# Fitting a minibinder to a Segatella Tudor domain-containing protein

How can a small helical protein cover a surface where oily side chains sit beside charged ones? The site on this target, a Tudor domain-containing protein from Segatella, mixes both across its strands and loops. Burying hydrocarbon is generally favorable, whereas taking water away from a polar group has a cost.

Target sequence: MDKLEYIPGDFISVYVGVKKYIVEVIGTENENEVLSYQIKFPTGEIQYADKDNIVPIPLTPEILEKNGWKNDGYDWYKLPTKRAYLYITKDIITLGEFLVCVGLDRHNLASINFVHQLQHILFGLRLNSEMEV

Starting minibinder, 93 residues: GSERRIREYARAIELLIRRFPMFREEIEAFKPDFLEAARSRDPDDAYARAKAAERDLKRRIRRRVRREGRGAELGKLVLLLVRRLIKKMRAEN

This is the structural model for those sequences.
Amino acid sequence: MDKLEYIPGDFISVYVGVKKYIVEVIGTENENEVLSYQIKFPTGEIQYADKDNIVPIPLTPEILEKNGWKNDGYDWYKLPTKRAYLYITKDIITLGEFLVCVGLDRHNLASINFVHQLQHILFGLRLNSEMEV
Amino acid sequence: GSERRIREYARAIELLIRRFPMFREEIEAFKPDFLEAARSRDPDDAYARAKAAERDLKRRIRRRVRREGRGAELGKLVLLLVRRLIKKMRAEN
Repeated sequence: MDKLEYIPGDFISVYVGVKKYIVEVIGTENENEVLSYQIKFPTGEIQYADKDNIVPIPLTPEILEKNGWKNDGYDWYKLPTKRAYLYITKDIITLGEFLVCVGLDRHNLASINFVHQLQHILFGLRLNSEMEV
Repeated sequence: GSERRIREYARAIELLIRRFPMFREEIEAFKPDFLEAARSRDPDDAYARAKAAERDLKRRIRRRVRREGRGAELGKLVLLLVRRLIKKMRAEN
């Protein structure tokens, strides 16, 4: 059984023909053991997408900045929370990934490369996981 | 094999130097110590020597930060990335 990778609230890309669209996951449906995702387009239109047409959205510094993360001039992207700062920085081991850290000691929570993965971390921390892409 | 891993570690350390020019001298001193540790055939010896190299790097970074009066946040990031490299070496060794 494949694990559910996307959950309601996640932002992903979907192919419709040769064009790619940014959409929000709003549900899932399992029919005859085939998993599909209910997605919402920016227009408000709702469709179902096959997993094979879904492409995760790469996390980028630009997306971080749109969502309130501040570069401190030292390549740490910081986000304040009630209890601590969260920090994101590029990894040197797995290129293309970001390290998500918490607190003054930069305790590493995860290594990620996609928007929905950051949303999952924020959601798990009881933080606002809505994002602009 | 083993030589491929050593080249990958060296490349990661070169990226670290390029990313943190303020600590170039300190990271360059760390590089040969870490690569020699990674060549050890005894995993416990390799890890102990890598951790010794990390402790020396931390000391040199602290000295640099004190002399410059800045860069403490960059030093924390260097050490975080070095610890990830040591963890990778330990898993592969």

All structures and outcomes here are computed predictions, and real binding may differ. Each design makes one substitution in the parent, the best binder so far, and is compared with it.

## Helix 4 and its neighbors

Design 1. What happens on changing arginine 84 to lysine in the binder's helix 4?

Result. Predicted binding is much stronger, and this becomes the parent. Arg84 forms a salt bridge with target Asp91. Lys84 keeps that bridge and the packing against target Ile93, and adds a bridge to target Glu97 and a hydrogen bond to target Thr94. Its compact charged tip probably fits this polar cluster better. The whole binder also shifts, bringing its Leu15 against target Ile92 and parting its Glu73 from target Arg106, so the gain may not be purely local.

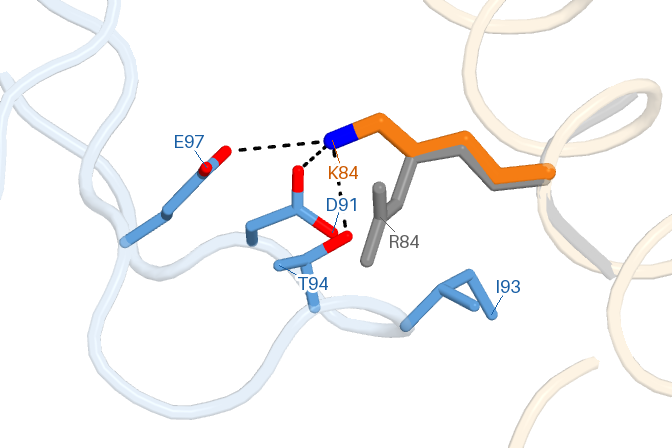
Arginine 84 (gray) to lysine (orange), with target Asp91, Ile93, Thr94 and Glu97 in blue and the old binder laid onto the new pose. Throughout, dashed lines are the polar contacts of just the one model drawn; the discussion ignores those that don't recur across predictions.

Design 2. In helix 1, what is the effect of changing binder leucine 15 to methionine?

Result. Predicted binding is weaker, so Leu15 stays. Both side chains rest against target Ile92, but binder Lys84 loses its packing against target Asp91. Methionine is more flexible and may cost more to hold in place.

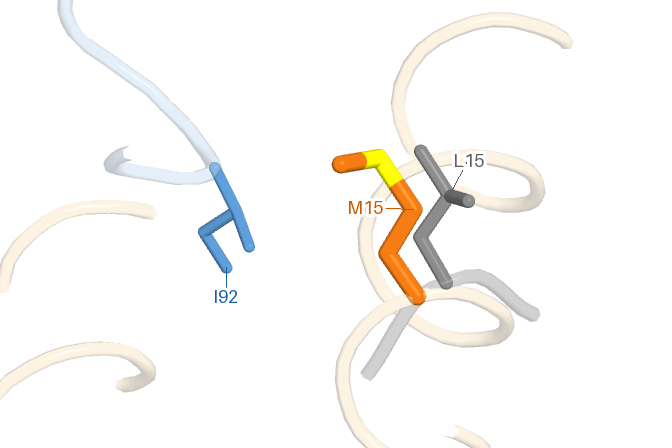
Leucine 15 to methionine, beside target Ile92.

Design 3. How does a charge reversal in a binder loop, arginine 70 to glutamate, fare?

Result. It weakens predicted binding and is set aside. Arg70 only grazes target Leu104, and Glu70 makes no lasting contact, while binder Arg19 gains a salt bridge to target Asp75. These contacts do not explain the loss, though repulsion from nearby target Asp105 is possible.

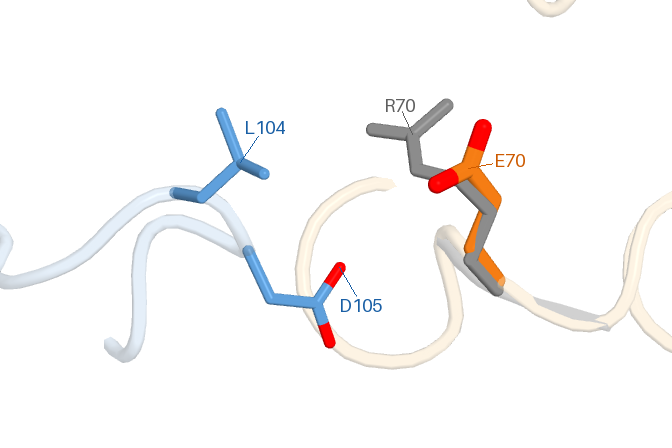
Arginine 70 to glutamate, with target Leu104 and Asp105.

Design 4. What follows from changing lysine 88 to tyrosine, late in the binder's helix 4?

Result. Binding is predicted to be much weaker, and Lys88 is kept. Either residue lies against target Ile93, but contacts elsewhere rearrange. Binder Ala12 and Leu81 gain packing against target Ile92 as binder Arg19 loses it, and the backbone of binder Gly71 loses its hydrogen bond to target Asp105. The bulky ring may disturb how the rest of the interface sits.

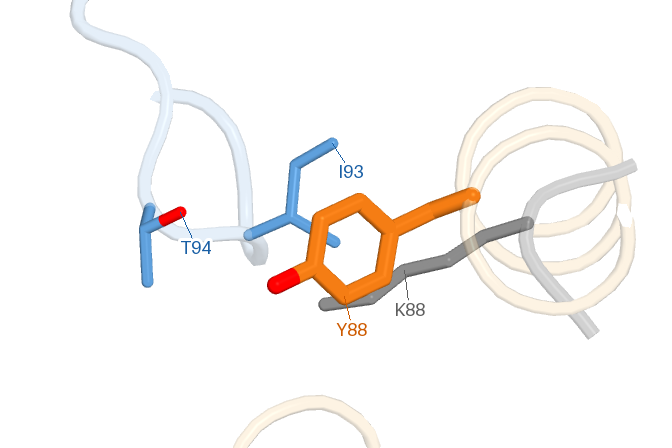
Lysine 88 to tyrosine, near target Ile93 and Thr94.

## Helix 1 and the start of helix 4

Design 5. What does changing binder leucine 16 to methionine do in helix 1?

Result. Predicted binding is stronger, and Met16 joins Lys84 in the parent. Leu16 touches only target Ile92, whereas Met16 spans target Ile92 and Ile93. The longer, unbranched chain plausibly covers more of this hydrophobic patch.

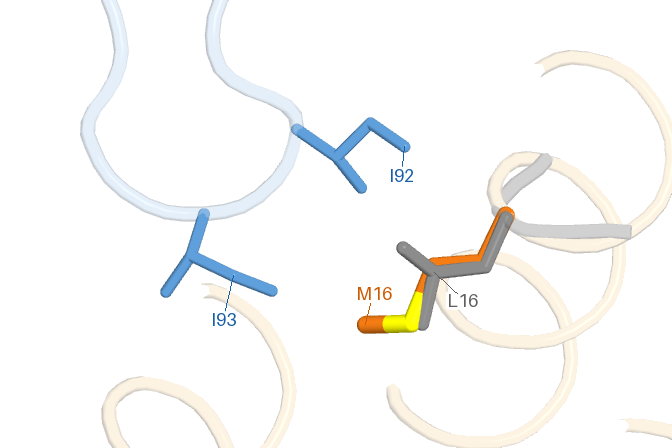
Leucine 16 to methionine, with target Ile92 and Ile93.

Design 6. One turn along the helix, what comes of trimming binder arginine 19 to alanine?

Result. The design has weaker predicted binding and is not carried forward. Arg19 lies against the target's Asp75, Trp76 and Ile92, and hydrogen bonds to its Thr89 and the backbone of its Lys90. Ala19 retains only the bond from its own backbone to target Trp76. A new contact between binder Leu81 and target Ile93 apparently cannot make up the difference.

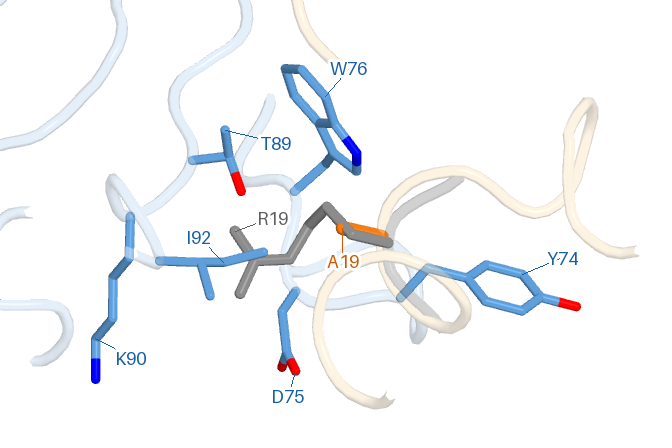
Arginine 19 to alanine, with target Asp75, Trp76, Thr89, Lys90 and Ile92.

Design 7. How does an exchange of isomers, binder leucine 15 to isoleucine, turn out?

Result. Predicted binding is far weaker, so the parent stands. Ile15 still meets target Ile92, but the binder shifts. Its Met16 leaves target Ile92, and its Arg19 loses the backbone bond to target Trp76, though gaining a salt bridge to target Asp75. Binder Glu73 also comes close to the like-charged target Asp72. Branching next to the backbone may force helix 1 to sit differently.

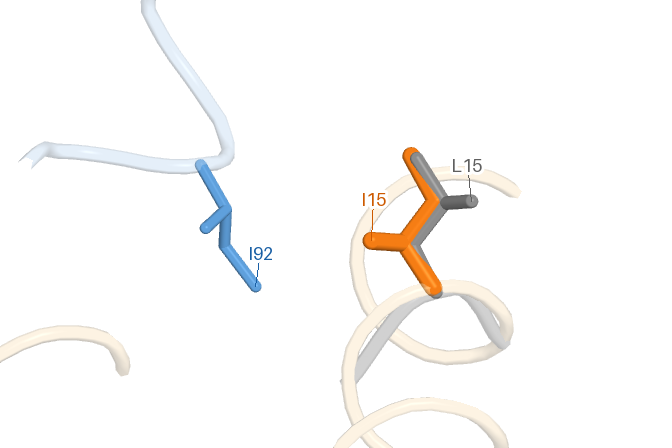
Leucine 15 to isoleucine beside target Ile92, with the old binder laid onto the new pose.

Design 8. Near the start of helix 4, what is the effect of changing binder leucine 74 to tyrosine?

Result. Leu74 is retained, because predicted binding is weaker with tyrosine. Both residues make a backbone-to-backbone hydrogen bond with target Asp105 and lean against target Arg106. The unchanged contacts leave the loss unexplained.

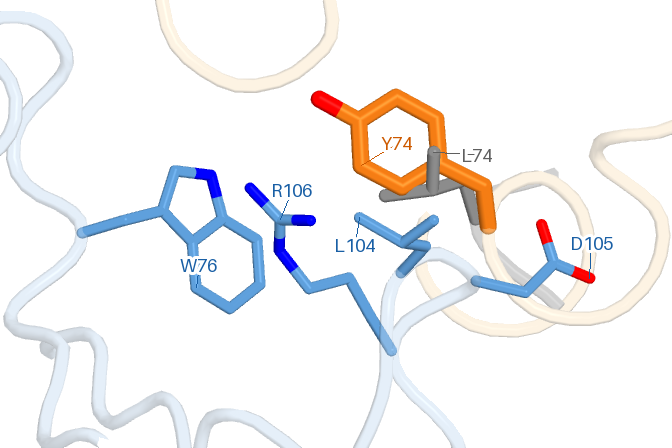
Leucine 74 to tyrosine, with target Trp76, Leu104, Asp105 and Arg106.

Design 9. What about an aromatic substitution in helix 1, binder leucine 15 to phenylalanine?

Result. Modelled binding is weaker, and the parent is unchanged. Phe15 keeps the contact with target Ile92, but binder Met16 and Arg19 both lose theirs, and Met16 also leaves target Ile93. The ring seems to crowd its neighbors. Methionine, isoleucine and phenylalanine all trail leucine here, which suggests that shape matters as well as hydrophobicity.

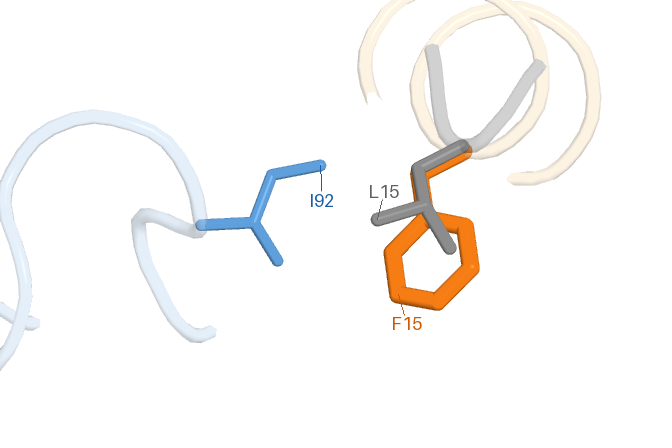
Leucine 15 to phenylalanine, next to target Ile92.

## Around the target's isoleucine loop

Design 10. What happens on changing methionine 16 to glutamine in the binder's helix 1?

Result. Predicted binding is much weaker, and Met16 stays. The variant has no reliably predicted placement on the target, so its contacts cannot be read. Glutamine is close to methionine in length, but its polar amide is presumably a poor partner for target Ile92 and Ile93, which Met16 covers.

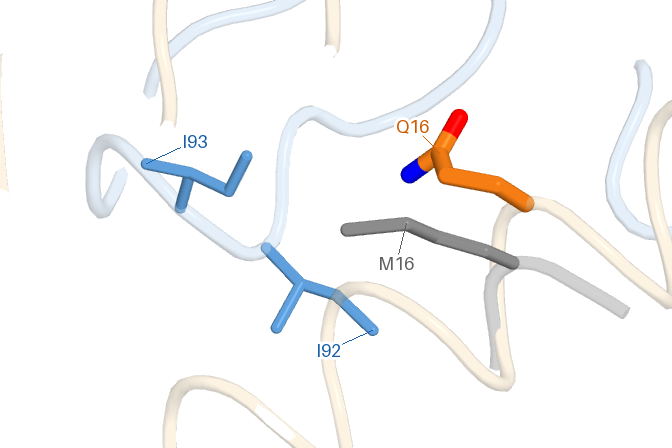
Methionine 16 to glutamine, with target Ile92 and Ile93.

Design 11. How does the binder respond to changing its arginine 19 to asparagine?

Result. Its predicted binding is far weaker, and the substitution is dropped. Like alanine, Asn19 keeps only the backbone bond to target Trp76, while binder Leu81 picks up target Ile93. Asparagine appears too short to reach target Thr89 and Lys90. The contacts do not show why it costs more than alanine.

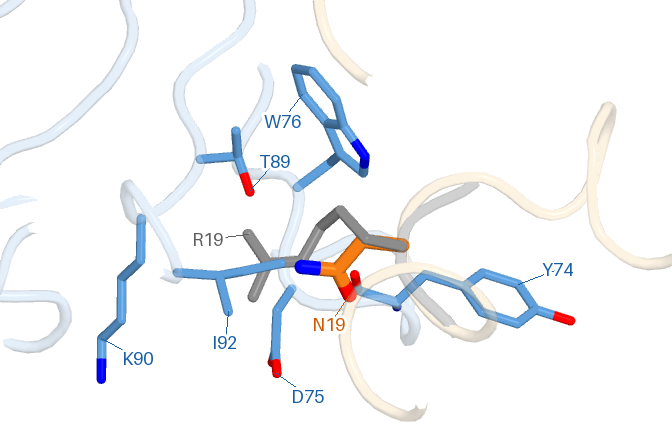
Arginine 19 to asparagine, with target Trp76, Thr89, Lys90 and Ile92.

Design 12. In helix 4, what follows from changing binder lysine 84 to asparagine?

Result. Binding is expected to be much weaker, so Lys84 remains. Asn84 merely brushes target Asp91, giving up the salt bridges to the target's Asp91 and Glu97, the hydrogen bond to its Thr94 and the packing against its Ile93. Binder Met16 also loses target Ile93, although binder Ala12 and Leu81 gain packing. This acidic cluster likely calls for both reach and positive charge.

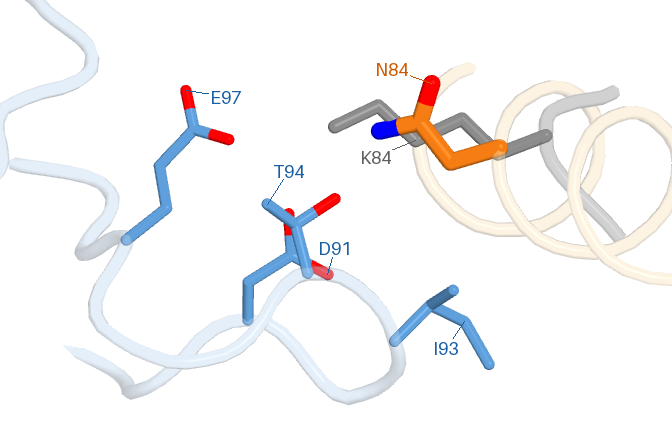
Lysine 84 to asparagine, with target Asp91, Ile93, Thr94 and Glu97.

Design 13. One turn earlier in that helix, what does changing binder leucine 81 to tyrosine do?

Result. It makes predicted binding weaker and is not kept. Leu81 only skims the target loop, whereas Tyr81 presses against target Asp91, Ile92 and Leu99. Meanwhile binder Met16 loses target Ile93, and binder Leu77 loses target Asn108. The ring's added packing seems to come at the expense of the surrounding fit.

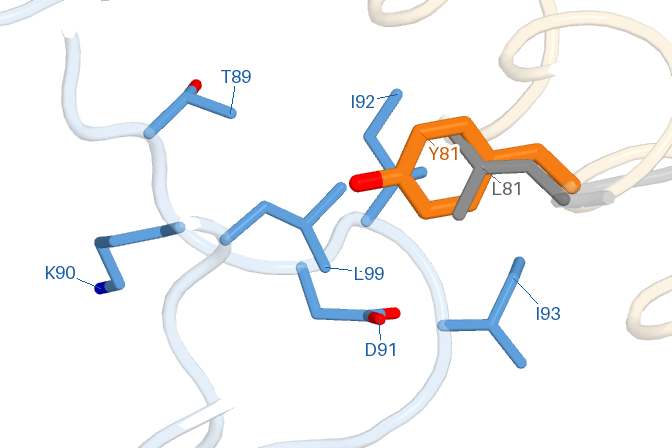
Leucine 81 to tyrosine, with target Asp91, Ile92, Ile93 and Leu99.

## Facing target Trp76 and Asp105

Design 14. What is the effect of changing arginine 19 to lysine in the binder's helix 1?

Result. Predicted binding is about the same, and the parent keeps Arg19. Lys19 preserves the hydrogen bonds to the target's Trp76, Thr89 and Lys90 backbone. It still lies against target Trp76 and trades packing against target Asp75 and Ile92 for Thr89. Either long, positively charged hydrogen bond donor appears to serve.

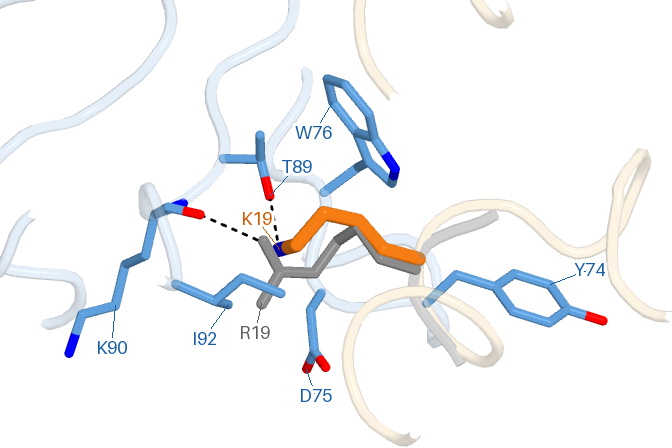
Arginine 19 to lysine, with target Asp75, Trp76, Thr89, Lys90 and Ile92.

Design 15. Early in helix 4, what comes of changing binder glutamate 73 to glycine?

Result. The substitution gives stronger predicted binding and is carried forward. Glu73 rests against target Asp105 and His107. Gly73 gives up that packing but keeps the backbone hydrogen bond to target Asp105, and binder Leu81 gains contact with target Ile93. Removing a negative charge beside an aspartate may relieve repulsion, or glycine may simply let the backbone settle more comfortably.

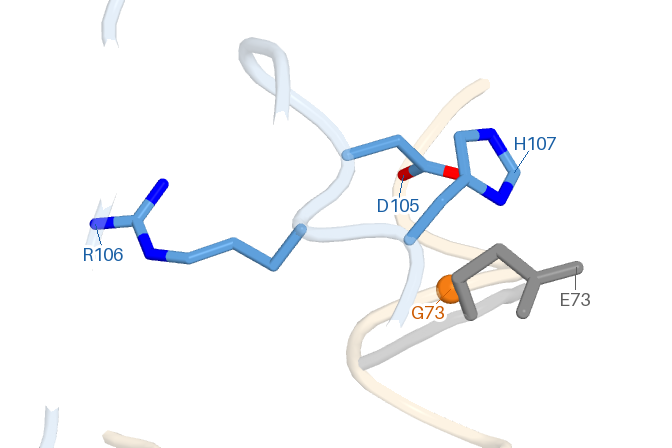
Glutamate 73 to glycine, with target Asp105, Arg106 and His107.

Design 16. In helix 1, how does changing binder arginine 19 to histidine fare?

Result. Predicted binding is much weaker, and Arg19 stays. His19 keeps the hydrogen bonds to target Trp76 and Thr89 and still touches target Ile92. It loses the bond to the backbone of target Lys90 and the packing against target Asp75 and Trp76. A shorter, mostly neutral ring probably cannot do what arginine and lysine both do here.

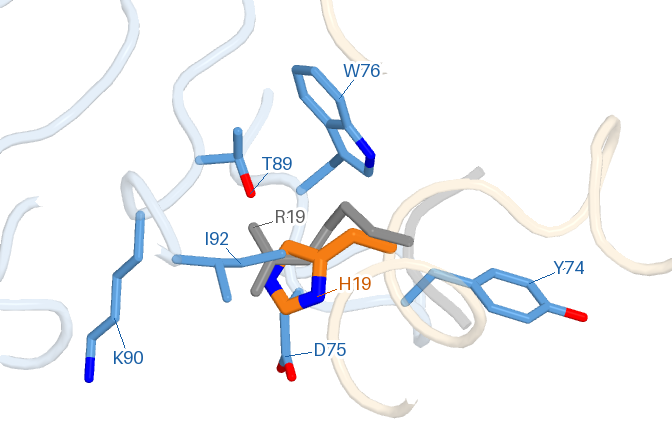
Arginine 19 to histidine, with target Asp75, Trp76, Thr89, Lys90 and Ile92.

## The whole interface

Design 15 is the best overall, with much stronger predicted binding than the start and a confidently modelled interface. It combines arginine 84 to lysine, leucine 16 to methionine and glutamate 73 to glycine.

Final sequence: GSERRIREYARAIELMIRRFPMFREEIEAFKPDFLEAARSRDPDDAYARAKAAERDLKRRIRRRVRREGRGAGLGKLVLLLVRKLIKKMRAEN

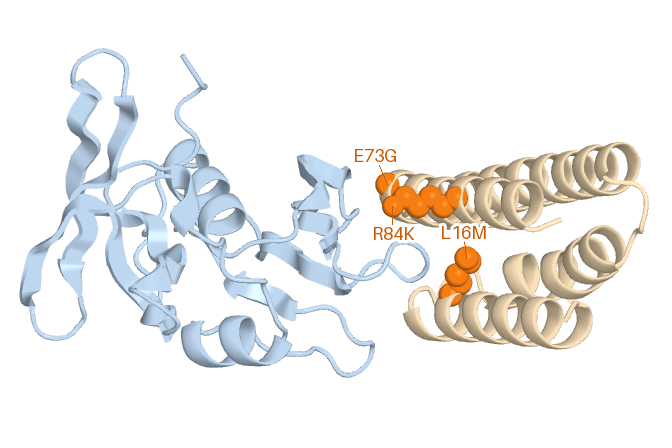
The final complex, with the target pale blue, the binder pale orange and the side chains that differ from the start as orange spheres.

The predictions favor a binder that covers target Ile92 and Ile93 with well-fitted hydrophobic side chains: leucine at binder position 15 and methionine at 16, accompanied by Leu81 and Leu85. Around this patch they favor long, positive side chains, with lysine at 84 for target Asp91, Thr94 and Glu97, and arginine or lysine at 19 for target Trp76, Thr89 and the Lys90 backbone. The binder's backbone from 71 to 74 holds target Asp105, and glycine is preferred to glutamate at 73.

The predictions disfavor glutamate at binder position 70, a polar amide at 16, shorter side chains at 19 or 84, and reshaping Leu15. They also disfavor the aromatic rings tried at 15, 74, 81 and 88, even where a ring adds contacts of its own.